The target is a PqqD family protein from Paenibacillus thalictri.

Target sequence: MGEYCMNKLYRQTKDVEGIEVGGEWIIMHVKNRTLTKLNGAGGTIWSLLHTQKSVSELTVELSKQLNYRHIIDETDVQTVLGELLQIGIIESFFEKQVNSY

Starting nanobody, numbered sequentially rather than by an antibody scheme: QVQLQESGGGLVQPGGSLRLSCAASGSTSRRNSMGWYRQTPGNQRELVATILTTGELVYADSLKGRFTISRENAENTVYLQMNSLKPEDTAIYYCKYLPLDETLDMPHYWGQGTQVTVSS

This is the structural model for those sequences.
């Protein structure tokens, strides 16, 4: 018997293209042709969002990396996600989550 | 390079109050998040309260509204008002500063910590 809850997820928008050059991510908004430069955690979070993820999943993935294993919590990730949303290179949505038994 | 100066810790009896402060200086950023964490021996640091870049306040659920975070943006100073202190609040309290720049690197900074001891 399953249980449903709404989970907030994030992913890269479809209208951007990114490449990693020299440890930096350069992300172009395809329609308006603006560029965003990210590095460090911002770039890493954006790159991880090539597949949809929750804040918890992002926090776990970021904590595994050597540069971020020390005390990365969900508020850090939420802060960066808020900025990426405002820039418009990621989007958020809700999806039902079914617990497996 | 950012330096954090914490103050306000000390010894207090159960039921008492303390006000912690943390001032950030050096290469500070206009857009930043500041917050307080605490740590007991043998455990990881845990969130107490943080002010996000948006001004949103986030508190650990377990604190029952006894603590209040606030800040003076012009001074890059964050405060933690701690009321109705209990022995389980005994910990080292750390200030955290997260500057955001346009590249969204997360080079966060920690203070050296201030001891809070709640004991009769």
């Amino acid at each position: 018997m399953g249980e449903y809850c709404m989970n907030k997820l994030y992913r890269q928008t479809k209208d951007v293209e990114g490449i990693e050059v020299g440890g930096e991510w350069i992300i172009m908004h395809v329609k308006n042709r603006t560029l965003t430069k990210l590095n460090g955690a911002g770039g890493t979070i954006w790159s991880l969002l090539h597949t949809q993820k929750s804040v918890s999943e992002l926090t776990v993935e970021l904590s595994k990396q050597l540069n971020y294993r020390h005390i990365i919590d969900e508020t850090d990730v939420q802060t960066v996600l808020g900025e990426l949303l405002q820039i418009g290179i990621i989007e958020s949505f809700f999806e039902k989550q079914v617990n497996s038994y | 390079q950012v330096q954090l100066q914490e103050s306000g810790g000390g010894l207090v009896q159960p039921g008492g109050s303390l006000r912690l402060s943390c001032a950030a200086s050096g290469s500070t950023s206009r857009r930043n998040s500041m917050g307080w964490y605490r740590q007991t021996p043998g455990n990881q640091r845990e969130l107490v309260a943080t002010i996000l870049t948006t001004g949103e306040l986030v508190y650990a659920d377990s604190l029952k509204g006894r603590f209040t975070i606030s800040r003076e943006n012009a001074e890059n100073t964050v405060y933690l008002q701690m009321n109705s202190l209990k022995p389980e609040d005994t910990a080292i309290y750390y200030c955290k500063y997260l500057p955001l720049d346009e590249t969204l690197d997360m080079p966060h900074y920690w203070g050296q910590g201030t001891q809070v001891t709640v004991s009769s």

All structures and changes in binding described here come from prediction, not experiment.

Does L104F/D105L make the nanobody less effective at binding the target? Yes, it is predicted to be less effective. These CDR3 mutations put an aromatic ring in place of a leucine and a hydrophobic side chain in place of an acid. Neither the starting design nor the variant can be placed reliably on the target, so contacts cannot explain the difference. The starting design remains the parent sequence, the best so far and the basis for the next variant.

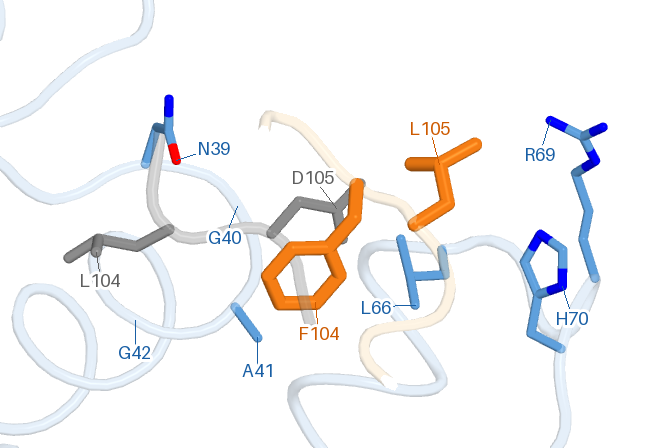
L104F/D105L near target N39, G40, A41 and G42, with the old binder laid onto the new pose, old side chains in gray, new ones in orange and target residues in blue. Here and below, any dashes link polar atoms that lie close in one sampled model; the text follows the consensus of the predictions, so the two can differ.

If T28I/P107S/H108P is introduced, what happens to binding? Predicted binding increases, and this becomes the parent sequence. The nanobody now adopts a defined position on the target. Yet I28 in CDR1 and S107 in CDR3 make no lasting contact, and P108 only grazes target I71. Moving a proline may reshape CDR3, but no single mutation can be credited.

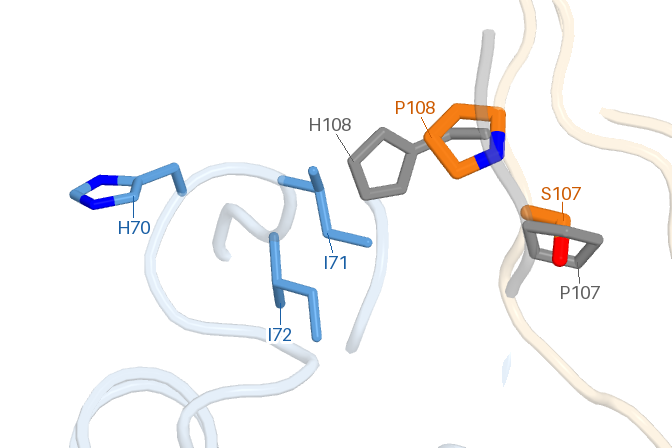
P107S/H108P beside target H70, I71 and I72.

Is the T53S variant better, worse or tied? Worse, by prediction, so it is dropped. In CDR2, T53 hydrogen-bonds to target E83. Serine keeps the hydroxyl but lacks the methyl group, and the variant has no dependable pose. In this parent sequence, the methyl may help orient the hydroxyl or steady the loop.

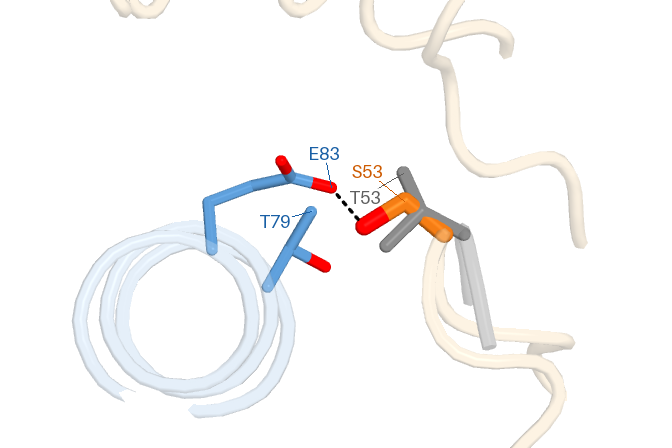
T53S with target T79 and E83.

After L52F/T103V, does the nanobody bind more or less avidly? Far less avidly, the prediction suggests, and the parent sequence stands. L52 in CDR2 lightly touches target T75 and T79. T103 in CDR3 rests against target K37, L38 and N39, hydrogen-bonding to N39 through both backbone and side chain. The variant's placement is uncertain. Valine lacks threonine's hydroxyl and phenylalanine may crowd the target helix, so either could be responsible.

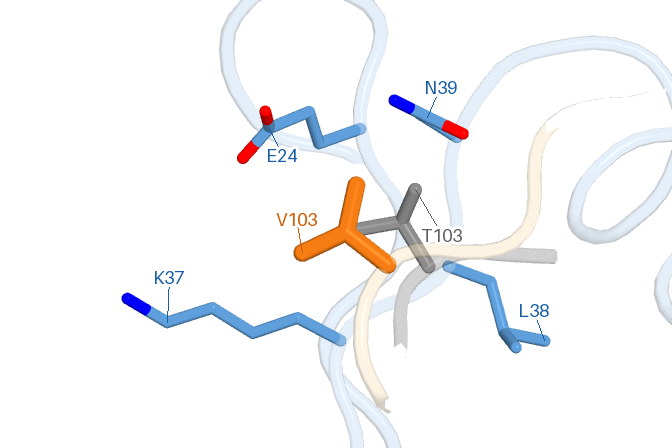
T103V with target E24, K37, L38 and N39.

How does T50G rate as a change to binding? Most likely harmful, according to the prediction, so T50 stays. This CDR2 residue only brushes target T75, but with glycine there the complex is no longer well defined. Threonine favors extended backbone structure while glycine is flexible, so the cost may lie in a loosened CDR2.

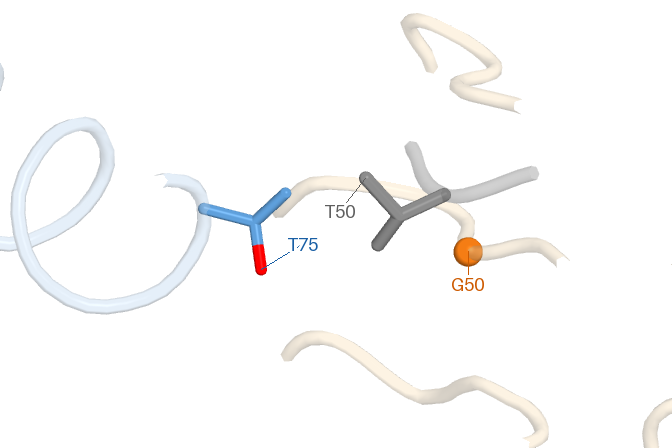
T50G next to target T75.

Does E102V render the nanobody less effective? Yes, modelled binding is weaker, and the mutation is not kept. E102 in CDR3 makes only glancing contact with target K37 and L38, and the valine variant finds no clear pose. The acid may offer a loose attraction to the lysine, or simply suit a position open to water.

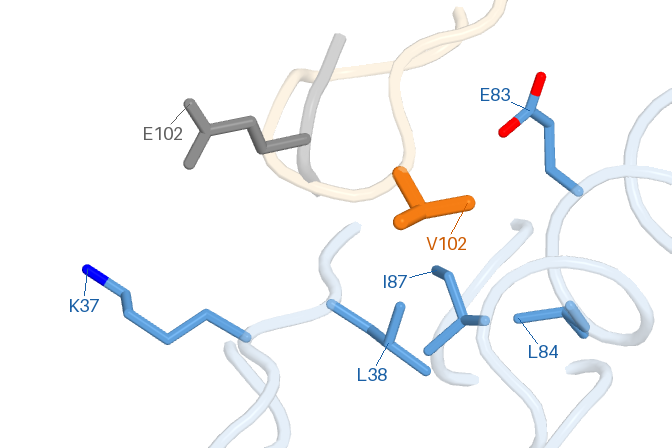
E102V with target K37, L38, E83, L84 and I87.

What happens to binding with S33D/T50D/K96P? Predicted binding falls sharply, leaving the parent sequence unchanged. S33 in CDR1 and T50 in CDR2 just reach target T79 and T75, respectively, while K96 in CDR3 forms salt bridges with target D73 and D76. The variant, which cannot be placed with confidence, removes that positive charge and adds acids near an acidic surface. Repulsion, lost salt bridges and backbone strain from proline are all plausible causes.

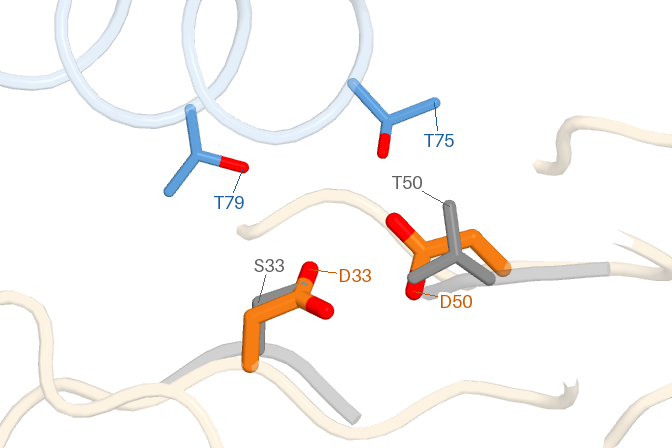
S33D/T50D near target T75 and T79, with the variant laid onto the earlier design's pose.

Which tag fits R31Y/L98Y: better, worse or tie? Worse, by a wide predicted margin, and both mutations are discarded. R31 in CDR1 lies against target E83 and forms a salt bridge with it, while L98 in CDR3 sits on target D76 and T79. No reliable complex emerges with the tyrosines. One cannot supply arginine's charge and the other may be too bulky for leucine's space, but their effects are not separated.

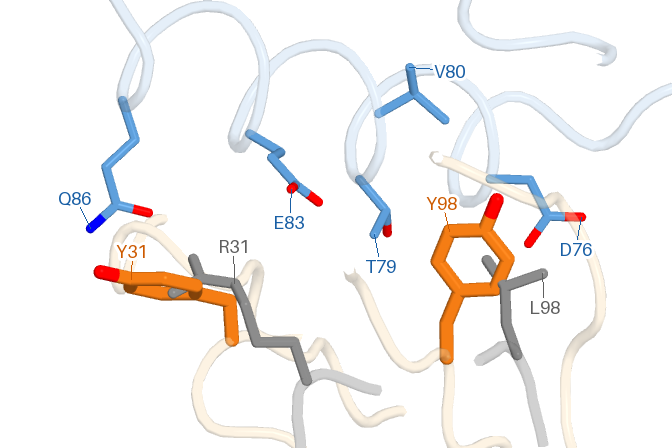
R31Y/L98Y with target D76, T79, V80, E83 and Q86.

With L52V/L104T/D105N, is binding more or less avid? Much less avid in the model, so the parent sequence is retained. Binder L104 nestles against target L38, V80, E83 and L84 and shares a backbone hydrogen bond with target G42. Binder D105 hydrogen-bonds to the backbone of target A41, while binder L52 skims the helix at target T75 and T79. The variant has no settled pose. A small, polar threonine probably suits the largely hydrophobic patch around position 104 poorly, although shortening L52 or neutralizing D105 could also matter.

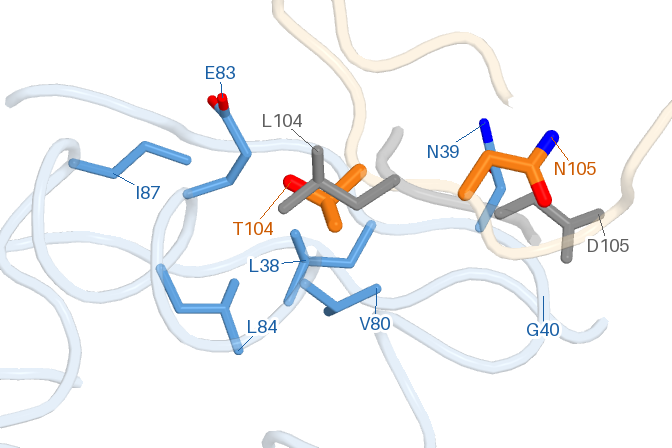
L104T/D105N among target L38, N39, G40, V80, E83 and L84.

How should D101S be rated for binding? Beneficial, the prediction indicates, and it joins the parent sequence. D101 in CDR3 has no persistent partner, whereas S101 lightly meets target N39. Elsewhere, binder T53 and V58 gain packing against target T79 and T75, respectively. Binder K96 loses its salt bridge to target D73, and binder L100 and T103 lose packing against target E83 and N39. These mixed shifts give no clear explanation, though shedding a negative charge may help against an acidic site.

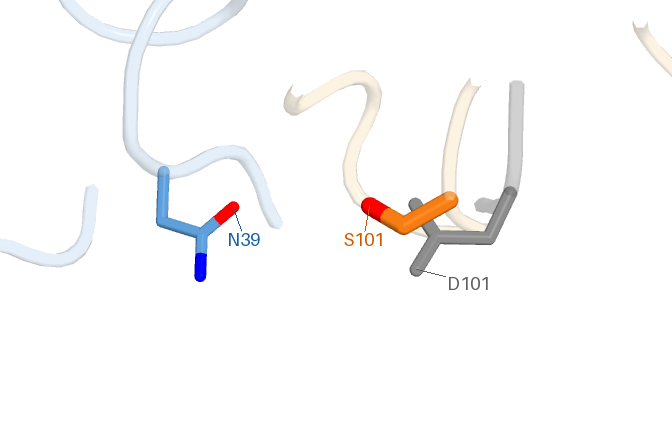
D101S beside target N39.

Does P99A leave the nanobody less effective at binding? No, it is predicted to be far more effective, and the mutation is carried forward. Neither proline nor alanine at this CDR3 position holds a contact with the target, so contacts do not account for the gain. Releasing proline's backbone constraint may let neighboring residues sit more comfortably.

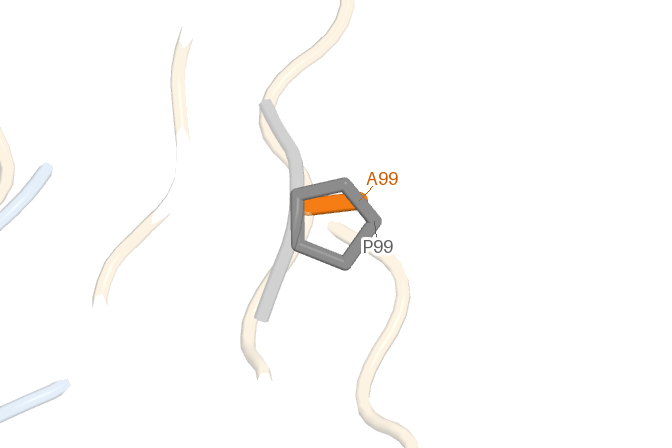
P99A, with no target residue close enough to be drawn.

Suppose L98P is introduced: what happens to binding? Computed binding decreases steeply, so L98 stays. The leucine lies against target D76 and T79, and with proline the nanobody's position becomes uncertain. Proline offers less reach and restricts the backbone, so it may both remove packing and distort CDR3.

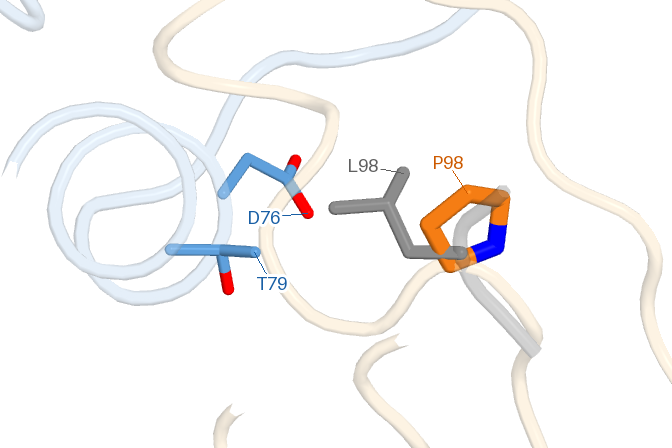
L98P near target D76 and T79, with the variant laid onto the earlier design's pose.

Does T103Y come out better, worse or tied? Roughly tied in predicted binding, and the parent sequence keeps T103. Both residues pack against target K37 and L38 and make the backbone hydrogen bond with target N39. Tyrosine trades the side-chain hydrogen bond to N39 for packing against it, while binder M106 loses contact with target Y68. The preserved backbone pairing may be why such a different side chain is tolerated.

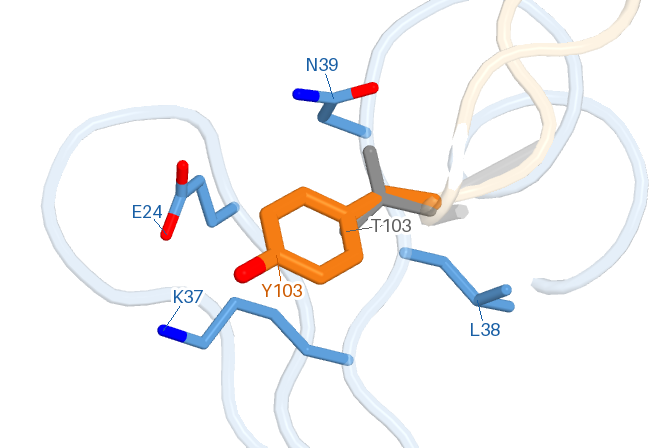
T103Y with target E24, K37, L38 and N39.

After K96H, does the nanobody hold the target more or less avidly? Less avidly, the model suggests, so lysine is retained. In the current parent sequence, K96 again forms salt bridges with both target D73 and D76. Histidine, shorter and mostly uncharged, scarcely reaches D76. New packing between binder L100 and target V80 apparently does not make up for the lost charge pairing.

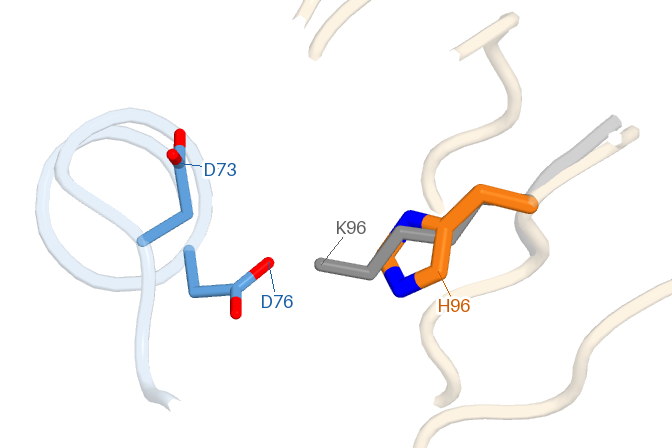
K96H with target D73 and D76.

How does P108I rate as a modification? Most likely neutral, as predicted binding is about the same, and P108 stays. The proline now rests on target H70, whereas isoleucine makes faint contact with target I72 and D76, and binder T50 gains packing against target T75. This looks like an exchange of modest contacts with no net benefit.

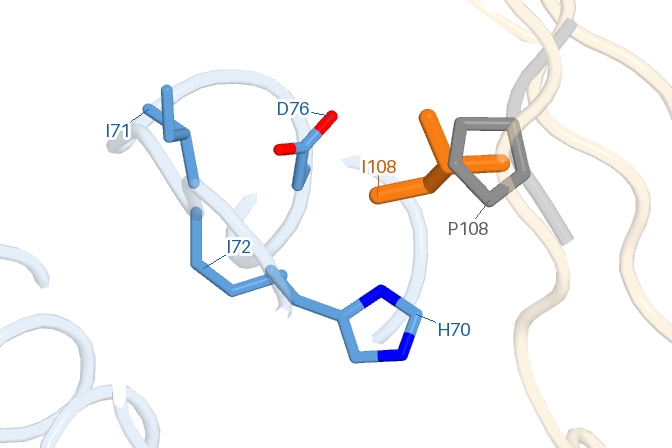
P108I near target H70, I71, I72 and D76.

Does S33Q/T53S render the nanobody less effective? No, it is predicted to be more effective, and both mutations are kept. Where binder S33 only grazes target T79, the longer Q33 packs against it and hydrogen-bonds to target T75, D76 and T79. Binder S53 gives up threonine's packing on target T79 and E83, keeps the hydrogen bond to E83, and adds backbone and side-chain hydrogen bonds to T79. Binder T50 and L52 settle against target T75, while binder L98 loses its packing on T79. Since T53S alone fares worse, glutamine is a tempting explanation, but that comparison uses an earlier parent sequence and S33Q is never tested alone.

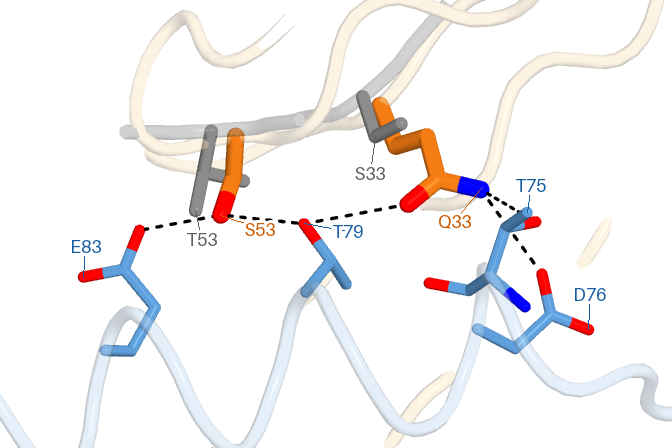
S33Q/T53S with target T75, D76, T79 and E83.

This last variant is the best overall. It carries T28I/S33Q/T53S/P99A/D101S/P107S/H108P, has a confidently modelled interface, and is predicted to bind far better than the starting nanobody.

Final sequence: QVQLQESGGGLVQPGGSLRLSCAASGSISRRNQMGWYRQTPGNQRELVATILSTGELVYADSLKGRFTISRENAENTVYLQMNSLKPEDTAIYYCKYLALSETLDMSPYWGQGTQVTVSS

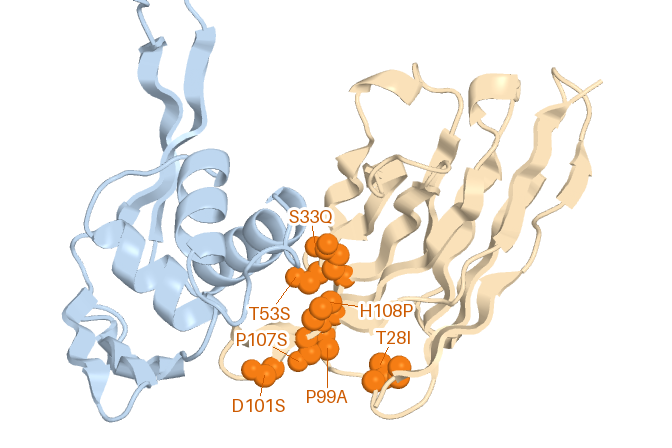
The whole final complex, with the target in pale blue, the binder in pale orange and side chains that differ from the start as orange spheres.

The predictions favor a binder that meets the target's acids with positive charge: K96 against target D73 and D76, and R31 against target E83. Along the target helix bearing T75, D76, T79 and E83, they favor neutral hydrogen-bonding side chains, here Q33 and S53 together, with packing from binder T50, L52, V58, L98 and L100. Framework Y37 adds a hydrogen bond to target D73.

In CDR3, the favored arrangement pairs the backbone of position 103, either threonine or tyrosine, with target N39 and sets the aliphatic L104 against target L38 and L84. Binder D105 hydrogen-bonds to target A41 and Y68, and binder M106 packs against both. Alanine is preferred to proline at binder position 99, and serine to aspartate at 101, despite little direct contact.

The predictions argue against histidine at binder position 96, proline at 98, glycine at 50 and valine at 102. Acids at 33 and 50, tyrosines at 31 and 98, and replacements for L52, L104 or D105 also look unfavorable, though that evidence comes only from combined mutations.